The target was a head-tail joining protein from a viral metagenome.

Target sequence: MSEPAVLELELPLERFNMVAAGLQFVIGRPDTEEWLYLLWDKHFDEVLCRCGDMTARVKCVRVFYDDHIKLNKWRIELGKVIATENWGEANPVDIILESTVLG

Starting binder sequence: NEEFTLEEFQRKFSELKTLAAEAAEGGMSDDDYEELLDLLNDFSQRFYRQYKKYSGKNSKKLAKALKSLLREQRDVARDFMENYFRQ

Predicted complex (target, then binder):
Amino acid sequence: MSEPAVLELELPLERFNMVAAGLQFVIGRPDTEEWLYLLWDKHFDEVLCRCGDMTARVKCVRVFYDDHIKLNKWRIELGKVIATENWGEANPVDIILESTVLG
Amino acid sequence: NEEFTLEEFQRKFSELKTLAAEAAEGGMSDDDYEELLDLLNDFSQRFYRQYKKYSGKNSKKLAKALKSLLREQRDVARDFMENYFRQ
């Protein structure tokens, strides 16, 4: 198998924590030329989410466009958390949702 | 004003579980799947915010109950998504 196709996203702290805990199932992005270029007719295997030095690598289920909503029409559907880096060590309270997320 | 009691979260979560199970049994259209996934996502965001407010010393029993419900909601959402892609 070759290297997986990865979509990289920067997230604010609250959203990152939810992704890393497996509690965020969809991320929305605006209908801009930048996001069209990044997402249109592309396939991704994984989403790599970042917040500072923390990372969360998550399965990408699919990317789709929802014309029925006003904002953030690009929908990035998230699957299982594959791995995290530096998460939990900096904020032990958020580890309460623990171990099954990291497996 | 958008905060729920633990009982209200449990009731709403039970409703979402029923909807997800019924959708999975009936063979979901793409529109129904996307709508329900958004509802599960929104519920998860609200639950997580409540958990963060009550974690720590405020009430260990309440925080533990909310954590347990968060974990269960995560598992239900994952099963829902897996069933959709298995069809």

All structures and binding outcomes described here were computed, and none was measured.

The first mutant combined Y48M and R74N and scored far below the starting design, which remained the reference. In helix 2 of the binder, Tyr48 had rested against target Glu14 and Met18. In helix 3, Arg74 had lain against target Gly22 and Leu23 and hydrogen-bonded to Thr100. The mutant gave no reliable bound structure. Both replacements were smaller and may have left gaps, but their effects could not be separated.

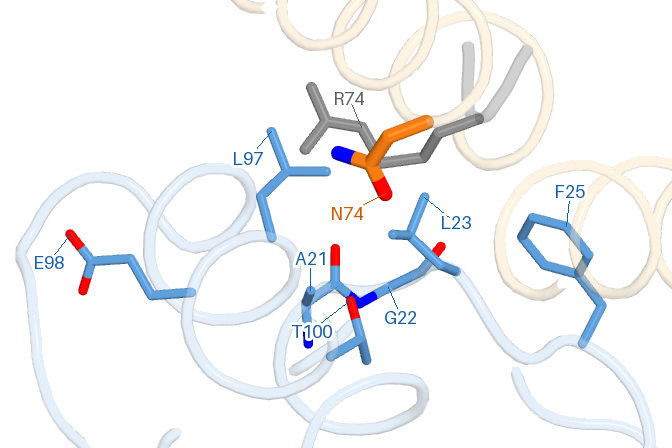
R74N is shown with the old side chain in gray, the new one in orange, and target residues including Gly22, Leu23 and Thr100 in blue. The close-ups each come from a single predicted structure, whose polar contacts are dashed; the description keeps to bonds found in a majority of the models.

L40R with Q45M was predicted to diminish binding greatly. On helix 2 of the reference, Leu40 only grazed target Phe25, while Gln45 lay against target Met18. The mutant could not be placed on the target with confidence. A charge beside these nonpolar groups may have been costly, as may the loss of the glutamine amide.

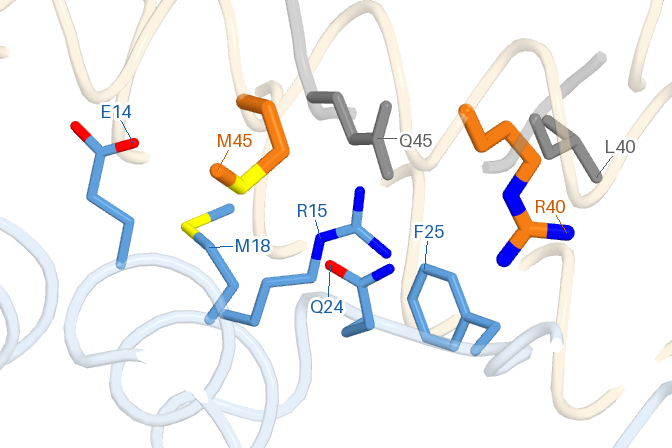
Q45M and L40R are shown near target Met18, Gln24 and Phe25.

The pair Y33D and D38H was computed to be strongly unfavorable. Binder Tyr33 had contacted target Arg62 and hydrogen-bonded to Glu77, and binder Asp38 had formed a salt bridge with target Arg75, despite lying near the like-charged Asp66. No dependable complex emerged. Plausibly, the new aspartate repelled target Glu77 while the histidine forfeited the salt bridge.

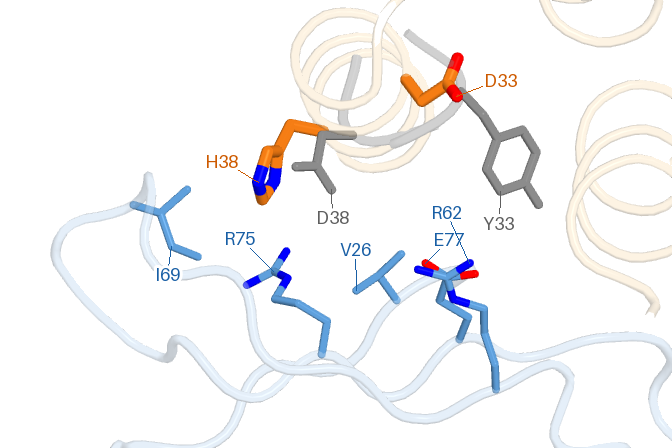
Y33D and D38H appear with target Arg62, Arg75 and Glu77.

Y48F alone gave a much poorer predicted binder. Phenylalanine retained the ring that had met target Glu14 and Met18, yet the binding mode became uncertain. This implicated the tyrosine hydroxyl, although the contacts showed no hydrogen bond to the target that would explain its importance.

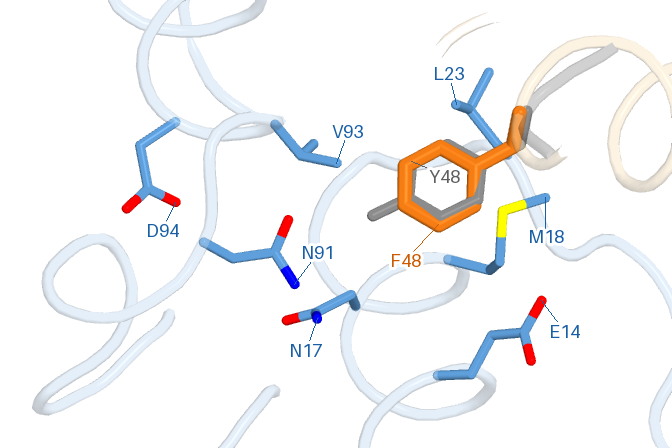
Y48F is shown among target Glu14, Asn17, Met18 and Leu23.

A mutant carrying D31K and N41Q scored above the reference. Binder position 31 made no persistent target contact with either side chain. Binder Asn41 had hydrogen-bonded to target Gln24 and the backbone of Phe25 and Val26. Glutamine, longer by one methylene, kept those bonds and also reached the backbone of target Leu23. Elsewhere, binder Glu34 gained a salt bridge with target Arg75 but approached the like-charged Glu77, with which binder Tyr33 lost contact. The longer amide was the likelier source of the gain, though it was not tested alone. This mutant became the reference.

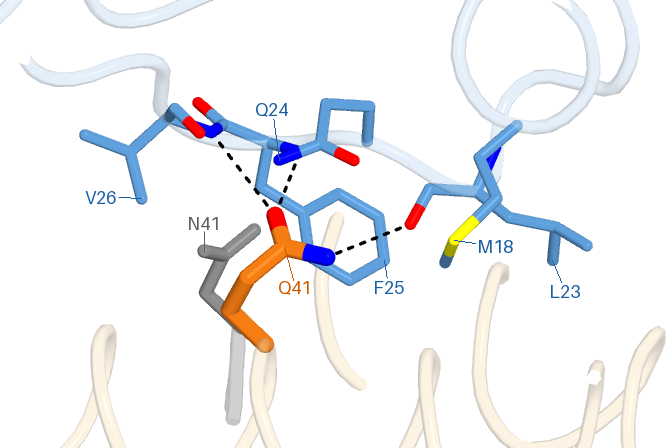
N41Q is shown beside target Leu23, Gln24, Phe25 and Val26.

On this background, Y48H was predicted to diminish binding sharply. Histidine offered a smaller, more polar ring where tyrosine had contacted target Glu14 and Met18, and no trustworthy complex resulted. A ring capable of hydrogen bonding was apparently not enough to replace tyrosine.

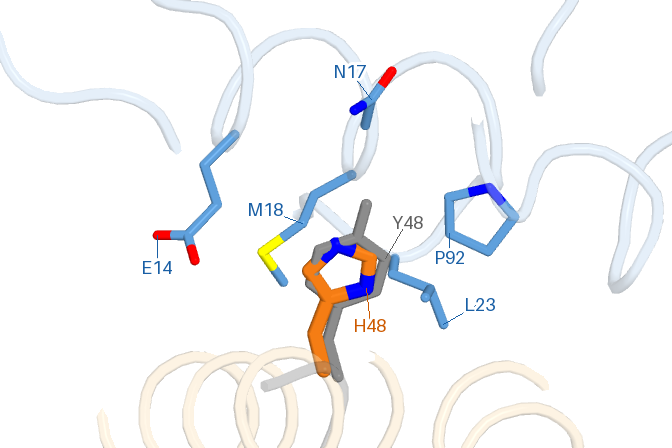
Y48H, superimposed on the reference pose, is shown with target Glu14, Met18 and Leu23.

F85L scored about level with the reference and was not retained. Near the end of helix 3, binder Phe85 had touched target Val61 and Arg62, whereas leucine reached only Val61. Meanwhile, binder Tyr33 recovered its hydrogen bond to target Glu77, and binder Tyr48 gained contact with target Leu23. A smaller hydrophobic side chain thus seemed adequate here.

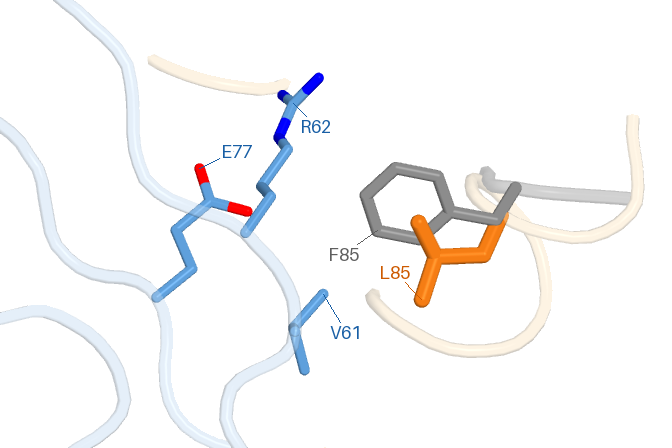
F85L appears with target Val61, Arg62 and Glu77.

Q73N was predicted to boost binding. Binder Gln73, in helix 3, had no lasting contact with the target, and the shorter asparagine merely brushed target Phe25, so direct contacts explained little. The benefit may have come from a subtle reseating of the binder: its Tyr33 hydrogen-bonded to target Glu77 and its Tyr48 met target Leu23, although its Glu34 drew near the like-charged target Asp66. However, the same tyrosine contacts had appeared with F85L without a net gain. Q73N joined D31K and N41Q in the reference.

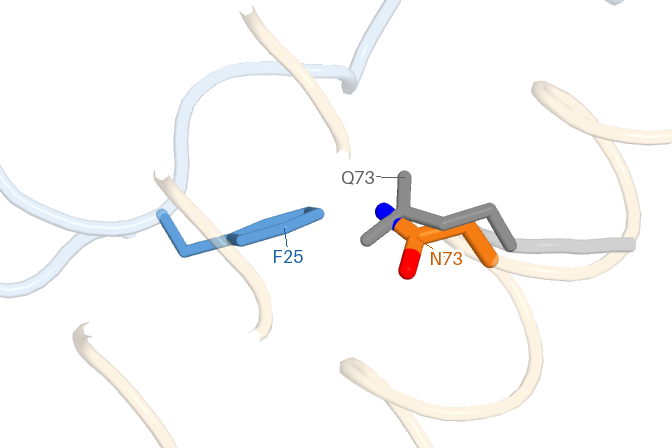
Q73N is shown with target Phe25.

Y48F combined with R74Q scored far below the new reference. Binder Tyr48 and Arg74 had both leaned on target Leu23, one from each interface helix, and the mutant had no well-defined placement. Because Y48F had already been damaging alone, the result said little about glutamine at position 74.

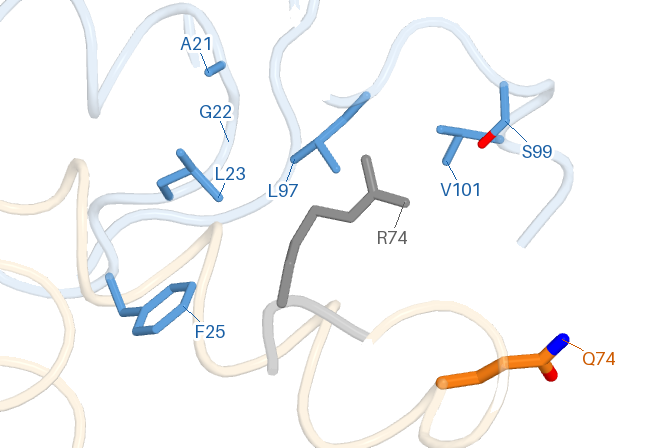
R74Q, overlaid on the reference pose, is shown near target Gly22, Leu23 and Phe25.

Y48F combined with S55K was computed to be unfavorable. Binder Phe48 kept the contacts with target Glu14, Met18 and Leu23 and added Val93. Binder Lys55 lightly touched target Pro92, Val93 and Asp94, where serine had made no stable contact. In addition, binder Lys52 formed a salt bridge with target Glu14, and binder Arg74 met target Phe25. S55K may have cushioned the loss of the hydroxyl, since the decline was milder than in the other Y48F mutants, but the extra contacts did not repay it.

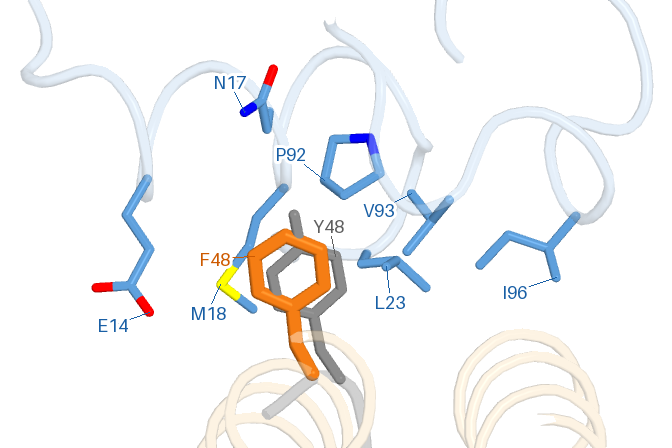
Y48F is shown with target Glu14, Met18, Leu23 and Val93.

The single substitution R78N produced a far poorer predicted binder. Binder Arg78 only skimmed target Gly22 in the reference, so its contacts did not explain why the complex became uncertain. In the starting design, however, it had hydrogen-bonded to the backbone of target Leu78 and Gly79, suggesting that its reach or charge mattered.

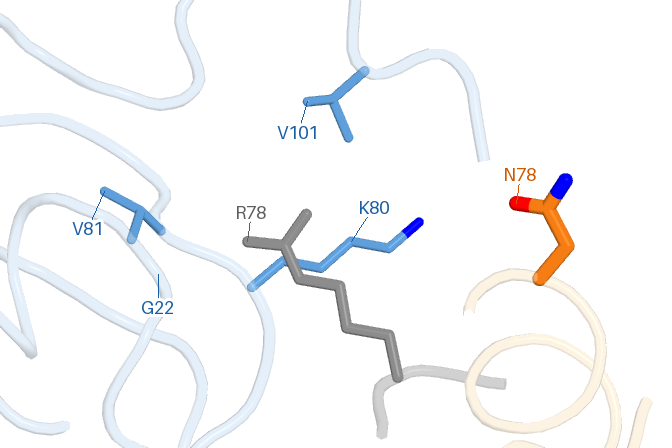
R78N, placed on the reference pose, appears near target Gly22 and Lys80.

Together, R74Q and R78N were predicted to diminish binding severely. Shorter, neutral amides replaced both helix 3 arginines near target Gly22, and no reliable complex was obtained. R78N had been enough to cause such a loss, so the share due to R74Q remained unknown.

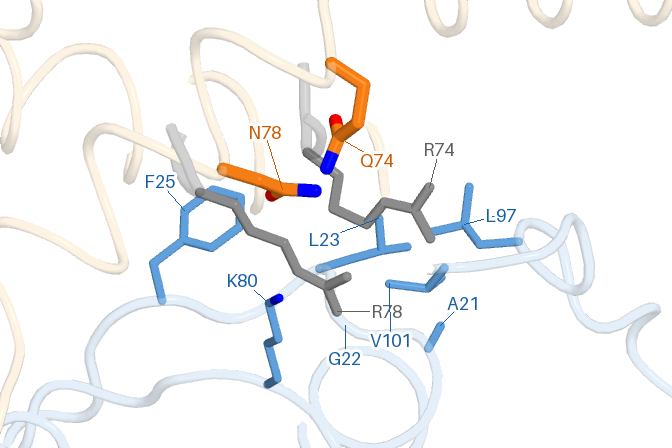
R74Q and R78N are superimposed on the reference pose near target Gly22, Leu23, Phe25 and Lys80.

The mutant with R74E and Y84F scored far below the reference. One substitution reversed the charge beside target Gly22 and Leu23, and the other removed a hydroxyl from binder Tyr84, which scarcely reached target Arg62. The bound arrangement was unresolved. Charge reversal at the more engaged position seemed the likelier cause, but it was not isolated.

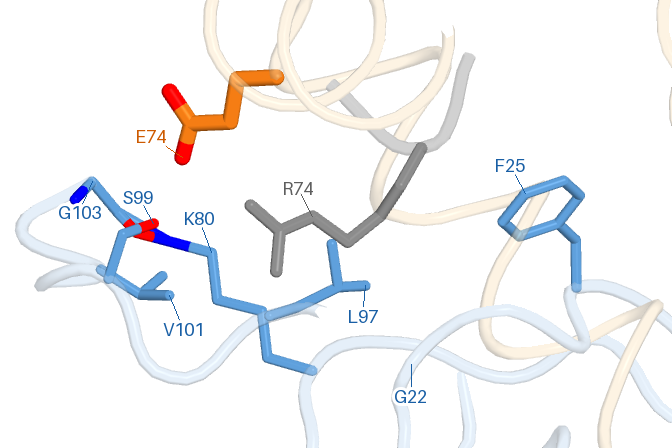
R74E, laid over the reference pose, is shown with target Gly22, Phe25 and Lys80.

S44D with E82R was computed to be highly unfavorable. Binder Ser44 had hydrogen-bonded to the backbone of target Leu23 and nestled against Phe25, while binder Glu82 had only marginal contact with target Lys80. No convincing complex was found. Aspartate may have been too large and too charged for the serine's site, and arginine may have been repelled by the target lysine.

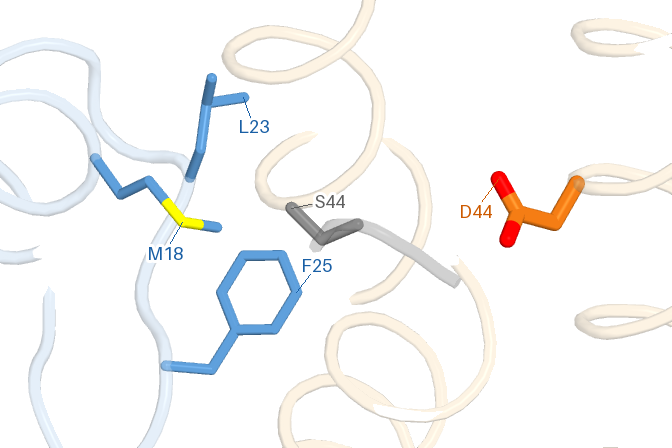
S44D, overlaid on the reference pose, appears with target Met18, Leu23 and Phe25.

Q45W and Y51M together made a much poorer predicted binder. Binder Trp45 kept the contact with target Met18, spread onto Glu14 and Arg15, and hydrogen-bonded to Gln24. Binder Met51 touched target Ile96, as tyrosine had. Although other contacts also formed, binder Gln41, Ser44 and Tyr48 lost their packing against target Val26, Phe25 and Leu23, respectively. The bulky indole may have gained its own contacts by displacing the center of helix 2.

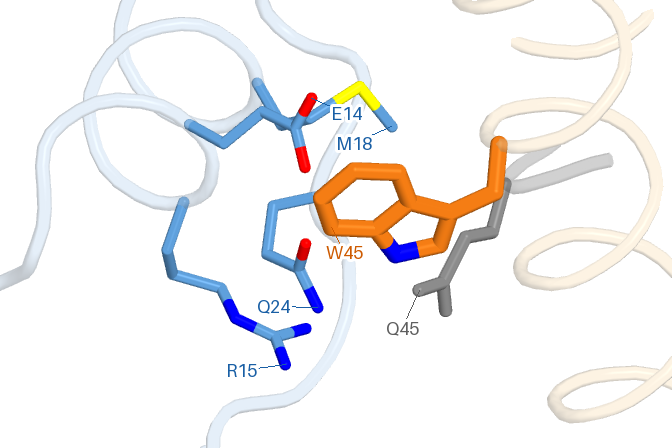
Q45W is shown among target Glu14, Arg15, Met18 and Gln24.

R49A with L70W was predicted to diminish binding greatly. Alanine removed the salt bridge from binder Arg49 to target Glu14, while binder Trp70 contacted target Leu23 and Ile96, as leucine had. Binder Tyr48 and Lys67 lost contact with those same two residues, respectively, which suggested crowding by the larger ring. New salt bridges from binder Lys52 to target Glu14 and from binder Lys67 to target Glu98 did not compensate.

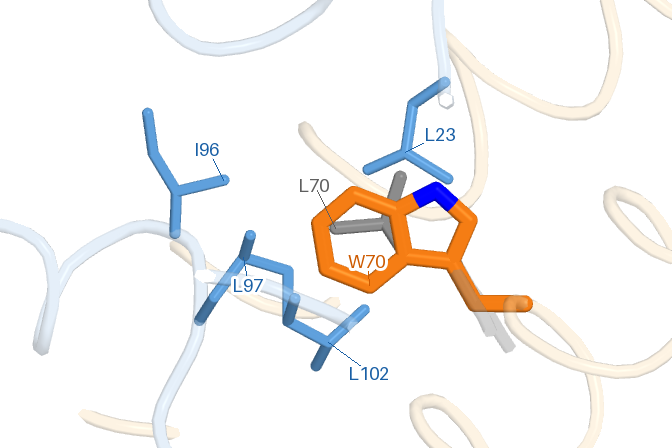
L70W is shown with target Leu23, Ile96 and Leu97.

The best design overall carried D31K, N41Q and Q73N. It scored far above the starting design, and its interface was predicted with confidence.

Final binder sequence: NEEFTLEEFQRKFSELKTLAAEAAEGGMSDKDYEELLDLLQDFSQRFYRQYKKYSGKNSKKLAKALKSLLRENRDVARDFMENYFRQ

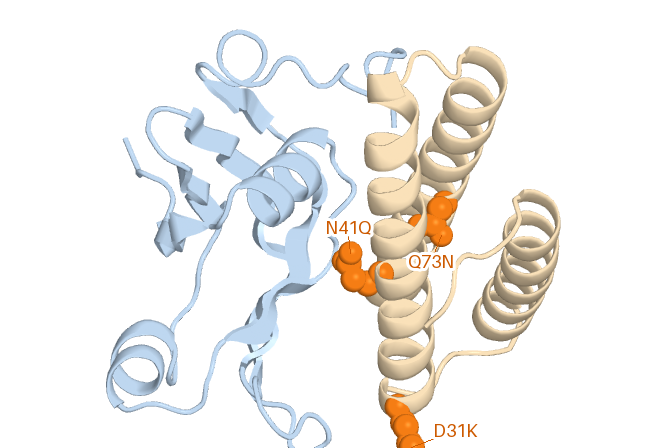
The whole final complex is shown with the target in pale blue, the binder in pale orange, and the side chains that differ from the start as orange spheres.

Taken together, the predictions favored a binder centered on the target segment from Gly22 to Val26. On helix 2, this meant a long amide at position 41 and a small hydroxyl at 44 to bond with the target backbone, together with tyrosine at 48 against target Glu14, Met18 and Leu23. On helix 3, it meant leucine at 70, asparagine at 73 and arginine at 78, and probably arginine at 74, which was never changed alone. Either phenylalanine or leucine served at 85. Around this center, the favored design paired binder Glu34, Asp38 and Arg49 with target Arg62, Arg75 and Glu14, respectively, and binder Tyr33 with target Glu77.

The predictions disfavored every tested replacement of binder Tyr48, as well as shortening Arg78 to asparagine. With less certainty, because the substitutions came in pairs, they also argued against acidic residues at binder positions 33, 44 and 74, arginine at 40, tryptophan at 45 or 70, and giving up the flanking salt bridges.